Q: The target is a DUF4176 domain-containing protein from Pseudobutyrivibrio: MNEKTEYLPLGSLVQINGGKKLYVIISRGLQVKFEGEKLFFDYGACMYPEGLIGDQVVYFQHENIEKVVFKGYSDKNDEEMVKAIQEVYEKQNLVKTDLKQMKKQRKN

The starting nanobody, numbered sequentially, is: EVQLVESGGGVVQPGGSLRLSCVASRIDYDLPGVAWYRQTPGNQRDWLATIFLSGITLYADSVKGRFTVSRDNAKNTVYLQMNSLRPEDTALYYCRDLVRGYWGQGTLVTVSS

Co-folded model of the target and the binder:
Amino acid sequence: MNEKTEYLPLGSLVQINGGKKLYVIISRGLQVKFEGEKLFFDYGACMYPEGLIGDQVVYFQHENIEKVVFKGYSDKNDEEMVKAIQEVYEKQNLVKTDLKQMKKQRKN
Amino acid sequence: EVQLVESGGGVVQPGGSLRLSCVASRIDYDLPGVAWYRQTPGNQRDWLATIFLSGITLYADSVKGRFTVSRDNAKNTVYLQMNSLRPEDTALYYCRDLVRGYWGQGTLVTVSS
């Protein structure tokens, strides 16, 4: 059960399924606590063209991305960071939150 | 500039169902994440359910199994389906944009026999 996310570079500009709004990726491999639950997201993003206003971060998974409008800068440092994030998920047996897992847990 | 608008409230008998809707006042405004709250007089707003842009949902224990939150991104609408309603569910129901902090005006739900 170990799909490695091929994270997009920071600064990538994306659209999410069913929406027209553009999002700029500003963080990757996040743990977010919400109402006592630990949630794991591939991406945190701000809205384009607004940028980050305070703490207005939008969270989503790689699988939610419908279109990559602009791919951000990537070099060896970025590649090493992506590998590091992937290794943390594997070593700690972390599973990112997705719609299928939440529905299965709710029905149980 | 942007307002959230709740609708679908009303009077229903115990055991009944209602479906609430939450829309943004501007067509070009995507709802990135929405939470539903309710409030009774003299109390703070209680969190009920959240749906993220990703489609992930969370529920408060008090409504789990009875309420369902969903979204239709093409219509830019979030729904709260409320089943098996009880008198204690009587309240003013609000939606909130979790990213920008906008609130709706509220829609009243009354469960009374």

A: Every structure and binding outcome here comes from computation, not from experiment.

Q: What does G33D+I56S do to the binder?

A: G33 in CDR1 has no steady contact, while I56 in CDR2 rests against target F41 and T97. The variant ranks far worse, with no reliable bound structure. An awkwardly placed charge or lost hydrophobic surface could be responsible, but the replacements cannot be separated.

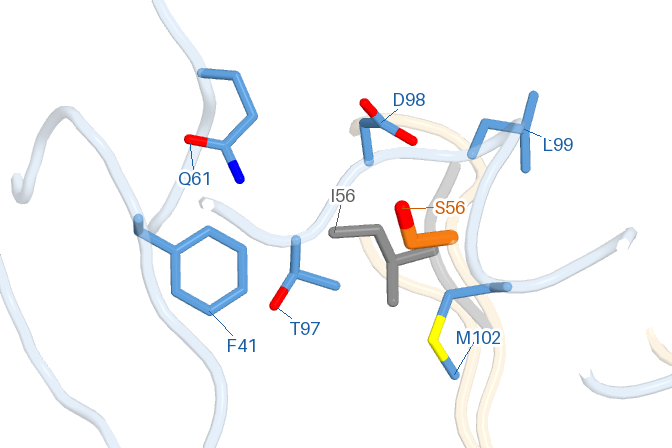
I56S overlaid on the earlier pose near target F41 and T97, with the old side chain gray, the new one orange and target residues blue. The close-ups each come from a single predicted structure, whose polar contacts are dashed; the description keeps to bonds found in a majority of the models.

Q: What about S54Y?

A: S54 in CDR2 touches target F60 and makes a backbone hydrogen bond to target N64. Tyrosine is predicted to be strongly deleterious, and the binder's placement becomes uncertain. The ring may be too large for this spot.

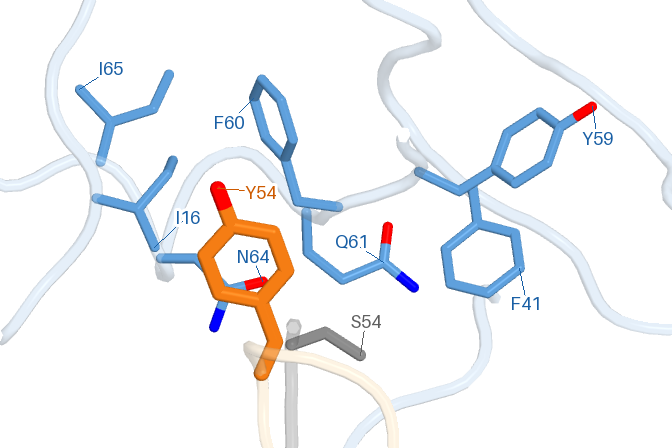
S54Y overlaid on the earlier pose beside target F60 and N64.

Q: How does I56T fare?

A: I56 lies against target F41 and T97. Threonine ranks better, making this the best design so far. It keeps both contacts and adds target D98. Its branched shape probably preserves packing, while its hydroxyl may suit the polar neighbors.

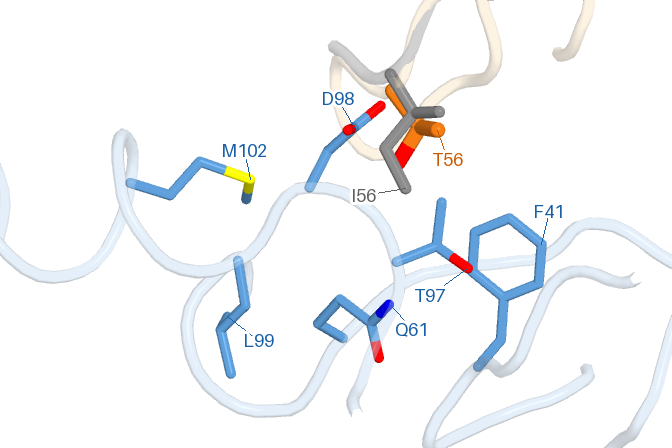
I56T with target F41, T97 and D98.

Q: With T56 carried forward, what does R100K do?

A: R100 in CDR3 leans on target Q56. Lysine is predicted to bind much worse, and no convincing complex emerges. Since the charge is unchanged, arginine's reach or its broad, flat tip may be what matters.

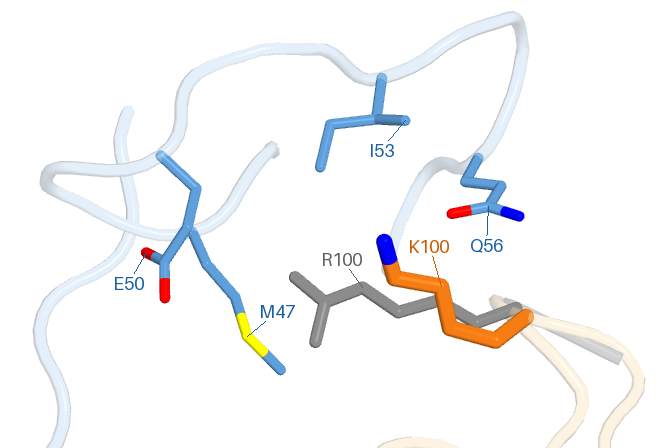
R100K overlaid on the earlier pose near target M47 and Q56.

Q: And D28T+F52P?

A: D28 in CDR1 only grazes target K21, whereas F52 in CDR2 nestles among target F34, L39, F41 and Y59. The pair ranks far worse and yields no dependable pose. Proline removes a well-surrounded ring and constrains the backbone, making it the likelier cause, though D28T may contribute.

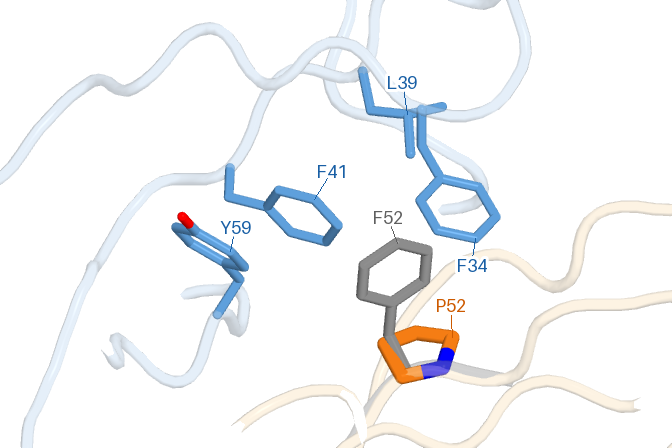
F52P overlaid on the earlier pose among target F34, L39, F41 and Y59.

Q: What happens with D30V?

A: D30 in CDR1 sits against target K21. Valine is predicted to be highly deleterious, leaving the binding mode unresolved. A polar, acidic side chain plausibly suits the neighboring lysine better than a branched hydrocarbon does.

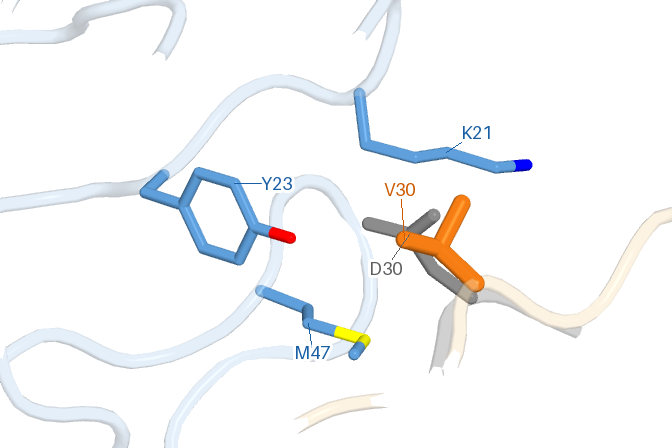
D30V overlaid on the earlier pose near target K21 and Y23.

Q: How about G33E+L98I?

A: G33 makes no consistent contact, and L98 in CDR3 touches target F34. Together the replacements are predicted to be beneficial, giving a new best design so far. E33 meets target V58 and hydrogen bonds to the backbone of target Y59. I98 retains F34, although binder W47 loses it.

Glutamate may be long enough to reach a strand that the aspartate tried earlier could not. Both came with a second replacement, however, so the credit remains shared.

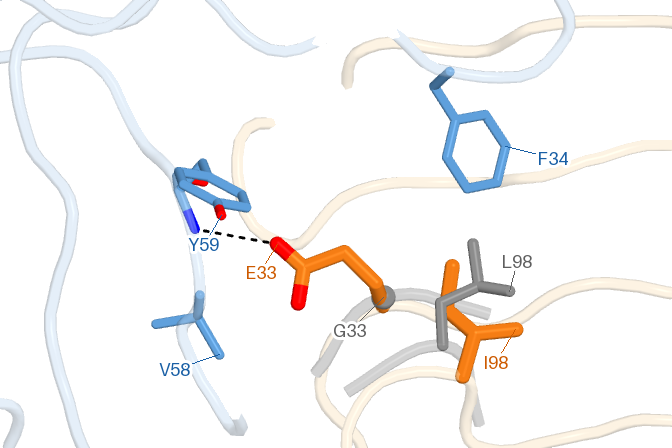
G33E+L98I with target F34, V58 and Y59.

Q: On the design with E33, T56 and I98, what does S54I+R100N do?

A: S54 touches target F41 and F60 and keeps its backbone bond to N64. R100 contacts target M47 and Q56, close to the like charge of K21. The variant ranks much worse, without a trustworthy placement. Crowding at binder position 54 or lost reach at 100 could outweigh any relief from charge repulsion.

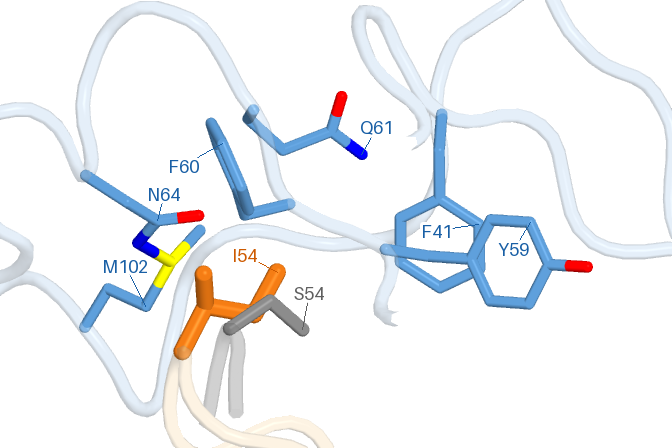
S54I overlaid on the earlier pose near target F41, F60 and N64.

Q: What about L53Y?

A: L53 in CDR2 fits against target I16, Y23 and V58. With tyrosine, the design is predicted to bind far worse, and its docking is uncertain. This hydrophobic patch seems to accommodate leucine more readily than a longer, rigid ring with a polar tip.

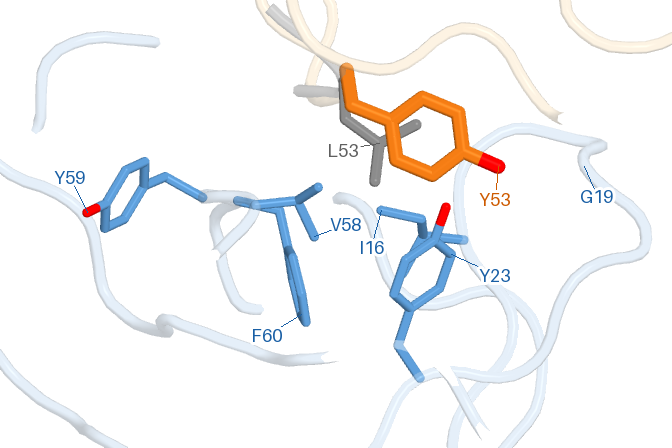
L53Y with target I16, Y23 and V58.

Q: How does T57V+L58R compare?

A: In CDR2, T57 hydrogen bonds to target Q101, and L58 touches target F34, E37 and L39. The pair is predicted to be neutral and is not carried forward. V57 has no steady contact. R58 keeps F34 and forms a salt bridge with E37 but gives up L39. Meanwhile, contact with target F34 passes from binder I98 to W47. The gains and losses may simply cancel.

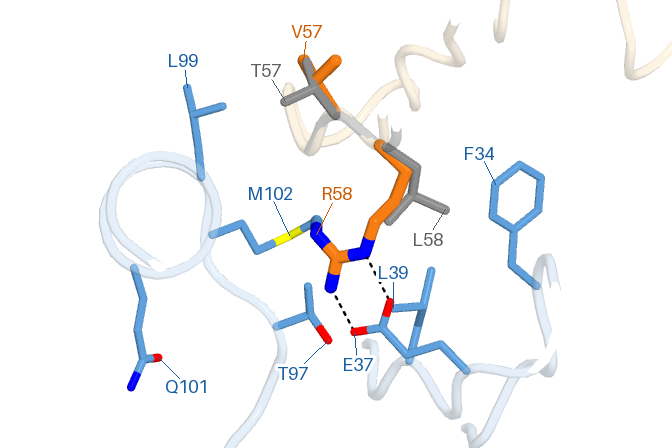
T57V+L58R with target F34, E37, L39 and Q101.

Q: What does S54G do?

A: Serine lies against target F41 and F60, with its backbone bonded to target N64. Glycine ranks better and becomes part of the best design so far. The packing contacts disappear, but backbone hydrogen bonds now reach both target N17 and N64. Removing the side chain probably lets the loop settle closer, which also fits the poor showing of tyrosine and isoleucine.

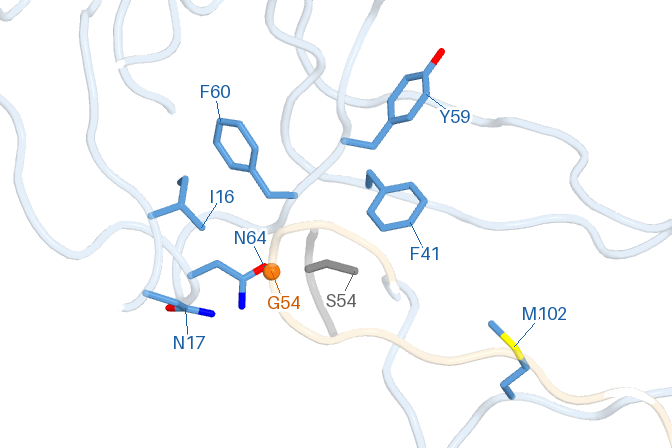
S54G with target N17, F60 and N64.

Q: With G54 in place, what about G55W?

A: G55 in CDR2 has no lasting contact with the target. Tryptophan ranks far worse. It touches target N17, and binder W47 regains target F34, so the contacts do not explain the drop. The turn may need glycine's backbone freedom.

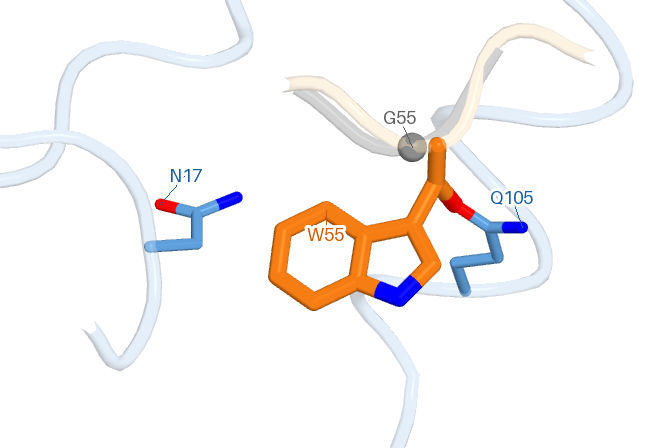
G55W with target N17 and Q105.

Q: And L53G+G54Q?

A: L53 contacts target I16, Y23 and V58, while G54 makes backbone bonds to target N17 and N64. The combination is predicted to be severely deleterious, with no credible bound arrangement. It likely empties a hydrophobic patch while crowding the adjacent position, though neither effect is isolated.

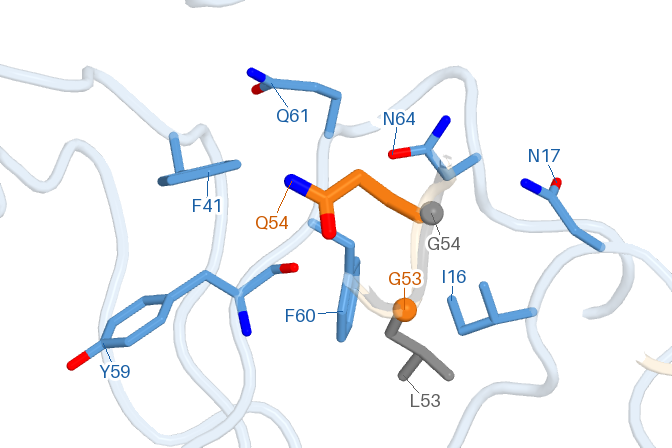
L53G+G54Q overlaid on the earlier pose near target I16, N17 and N64.

Q: What happens with V99Y?

A: V99 in CDR3 rests on target M47, Q56 and V58. Tyrosine is predicted to bind much worse. It keeps those neighbors, adds target V57 and hydrogen bonds to the M47 backbone, but binder R100 loses its contact with M47. The ring may displace the arginine, so extra contacts need not mean a better fit.

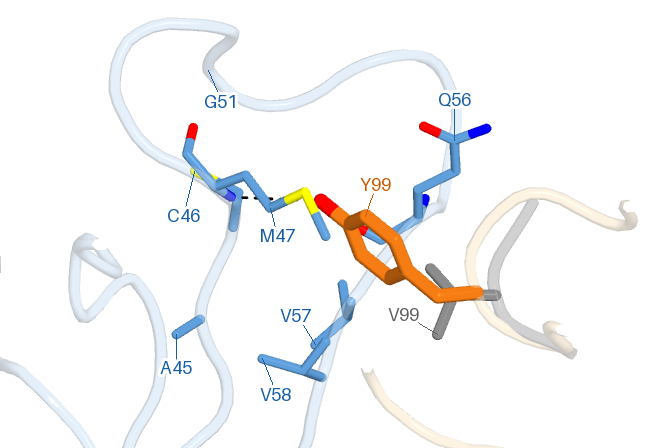
V99Y with target M47, Q56, V57 and V58.

Q: How does G54R fare?

A: G54 links to target N17 and N64 through backbone hydrogen bonds. Arginine ranks far worse, and the complex cannot be modelled reliably. Large aromatic, aliphatic, polar and charged residues have all featured in poor variants here, which suggests that space is the limit.

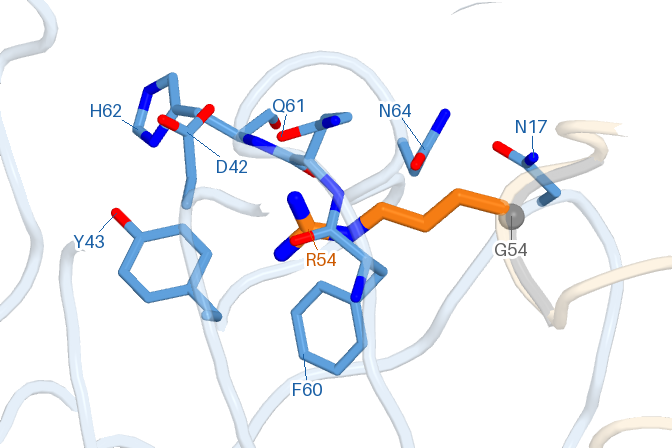
G54R overlaid on the earlier pose near target N17, F60 and N64.

Q: What about D30N+T50F?

A: D30 touches target K21, and T50 in CDR2 touches target F34. This pair is predicted to be strongly deleterious. N30 and F50 keep those partners, but binder I98 loses F34. The added ring may crowd I98 away, or the missing negative charge may weaken attraction to K21. The variant cannot distinguish these explanations.

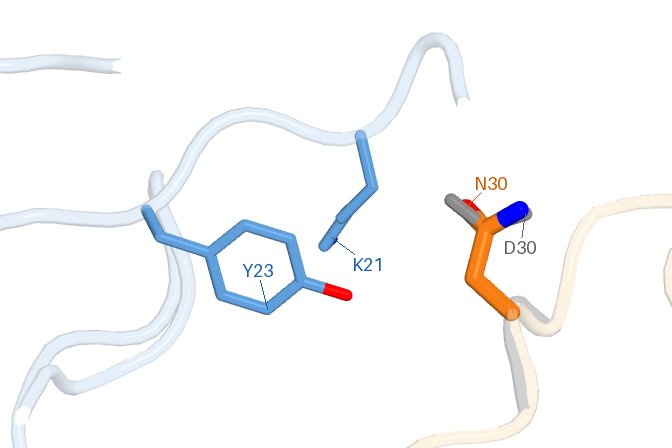
D30N with target K21 and Y23.

Q: Which design is best overall?

A: The one carrying G33E+S54G+I56T+L98I ranks far better than the start, with a moderately confident predicted interface. Its sequence is: EVQLVESGGGVVQPGGSLRLSCVASRIDYDLPEVAWYRQTPGNQRDWLATIFLGGTTLYADSVKGRFTVSRDNAKNTVYLQMNSLRPEDTALYYCRDIVRGYWGQGTLVTVSS

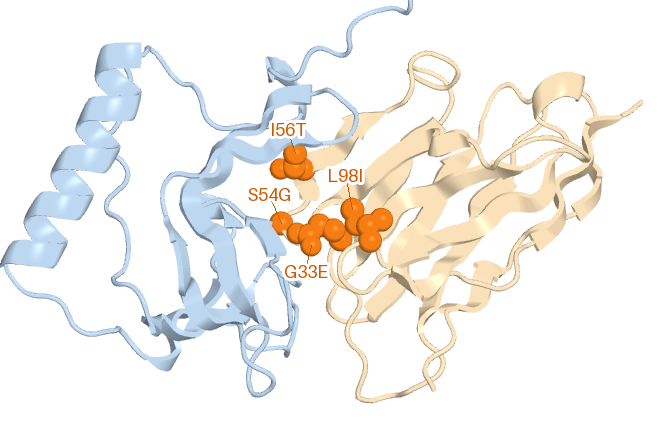
The whole final complex, with the target pale blue, the binder pale orange and side chains that differ from the start as orange spheres.

Q: What does this target want from a binder?

A: The predictions favor a hydrophobic center built around CDR2. Binder F52 supplies a ring for target F34, L39, F41 and Y59, and L53 supplies an aliphatic side chain for target I16, Y23 and V58. Binder T50, L58 and I98 also gather around target F34, while compact V99 and long R100 cover target M47 and Q56.

Around that center, they favor glycine at binder position 54 for backbone bonds to target N17 and N64, glycine at 55, and threonine at 56 beside target T97. Binder D30 is preferred next to target K21, and E33, favored together with I98, reaches the backbone of target Y59.

They disfavor bulk at binder positions 54 and 55, tyrosine at 53 or 99, valine at 30 and lysine at 100. Variants with a ring at 50 or proline at 52 also rank poorly, though only as paired replacements. Overall, the predictions reward a close fit more than larger side chains.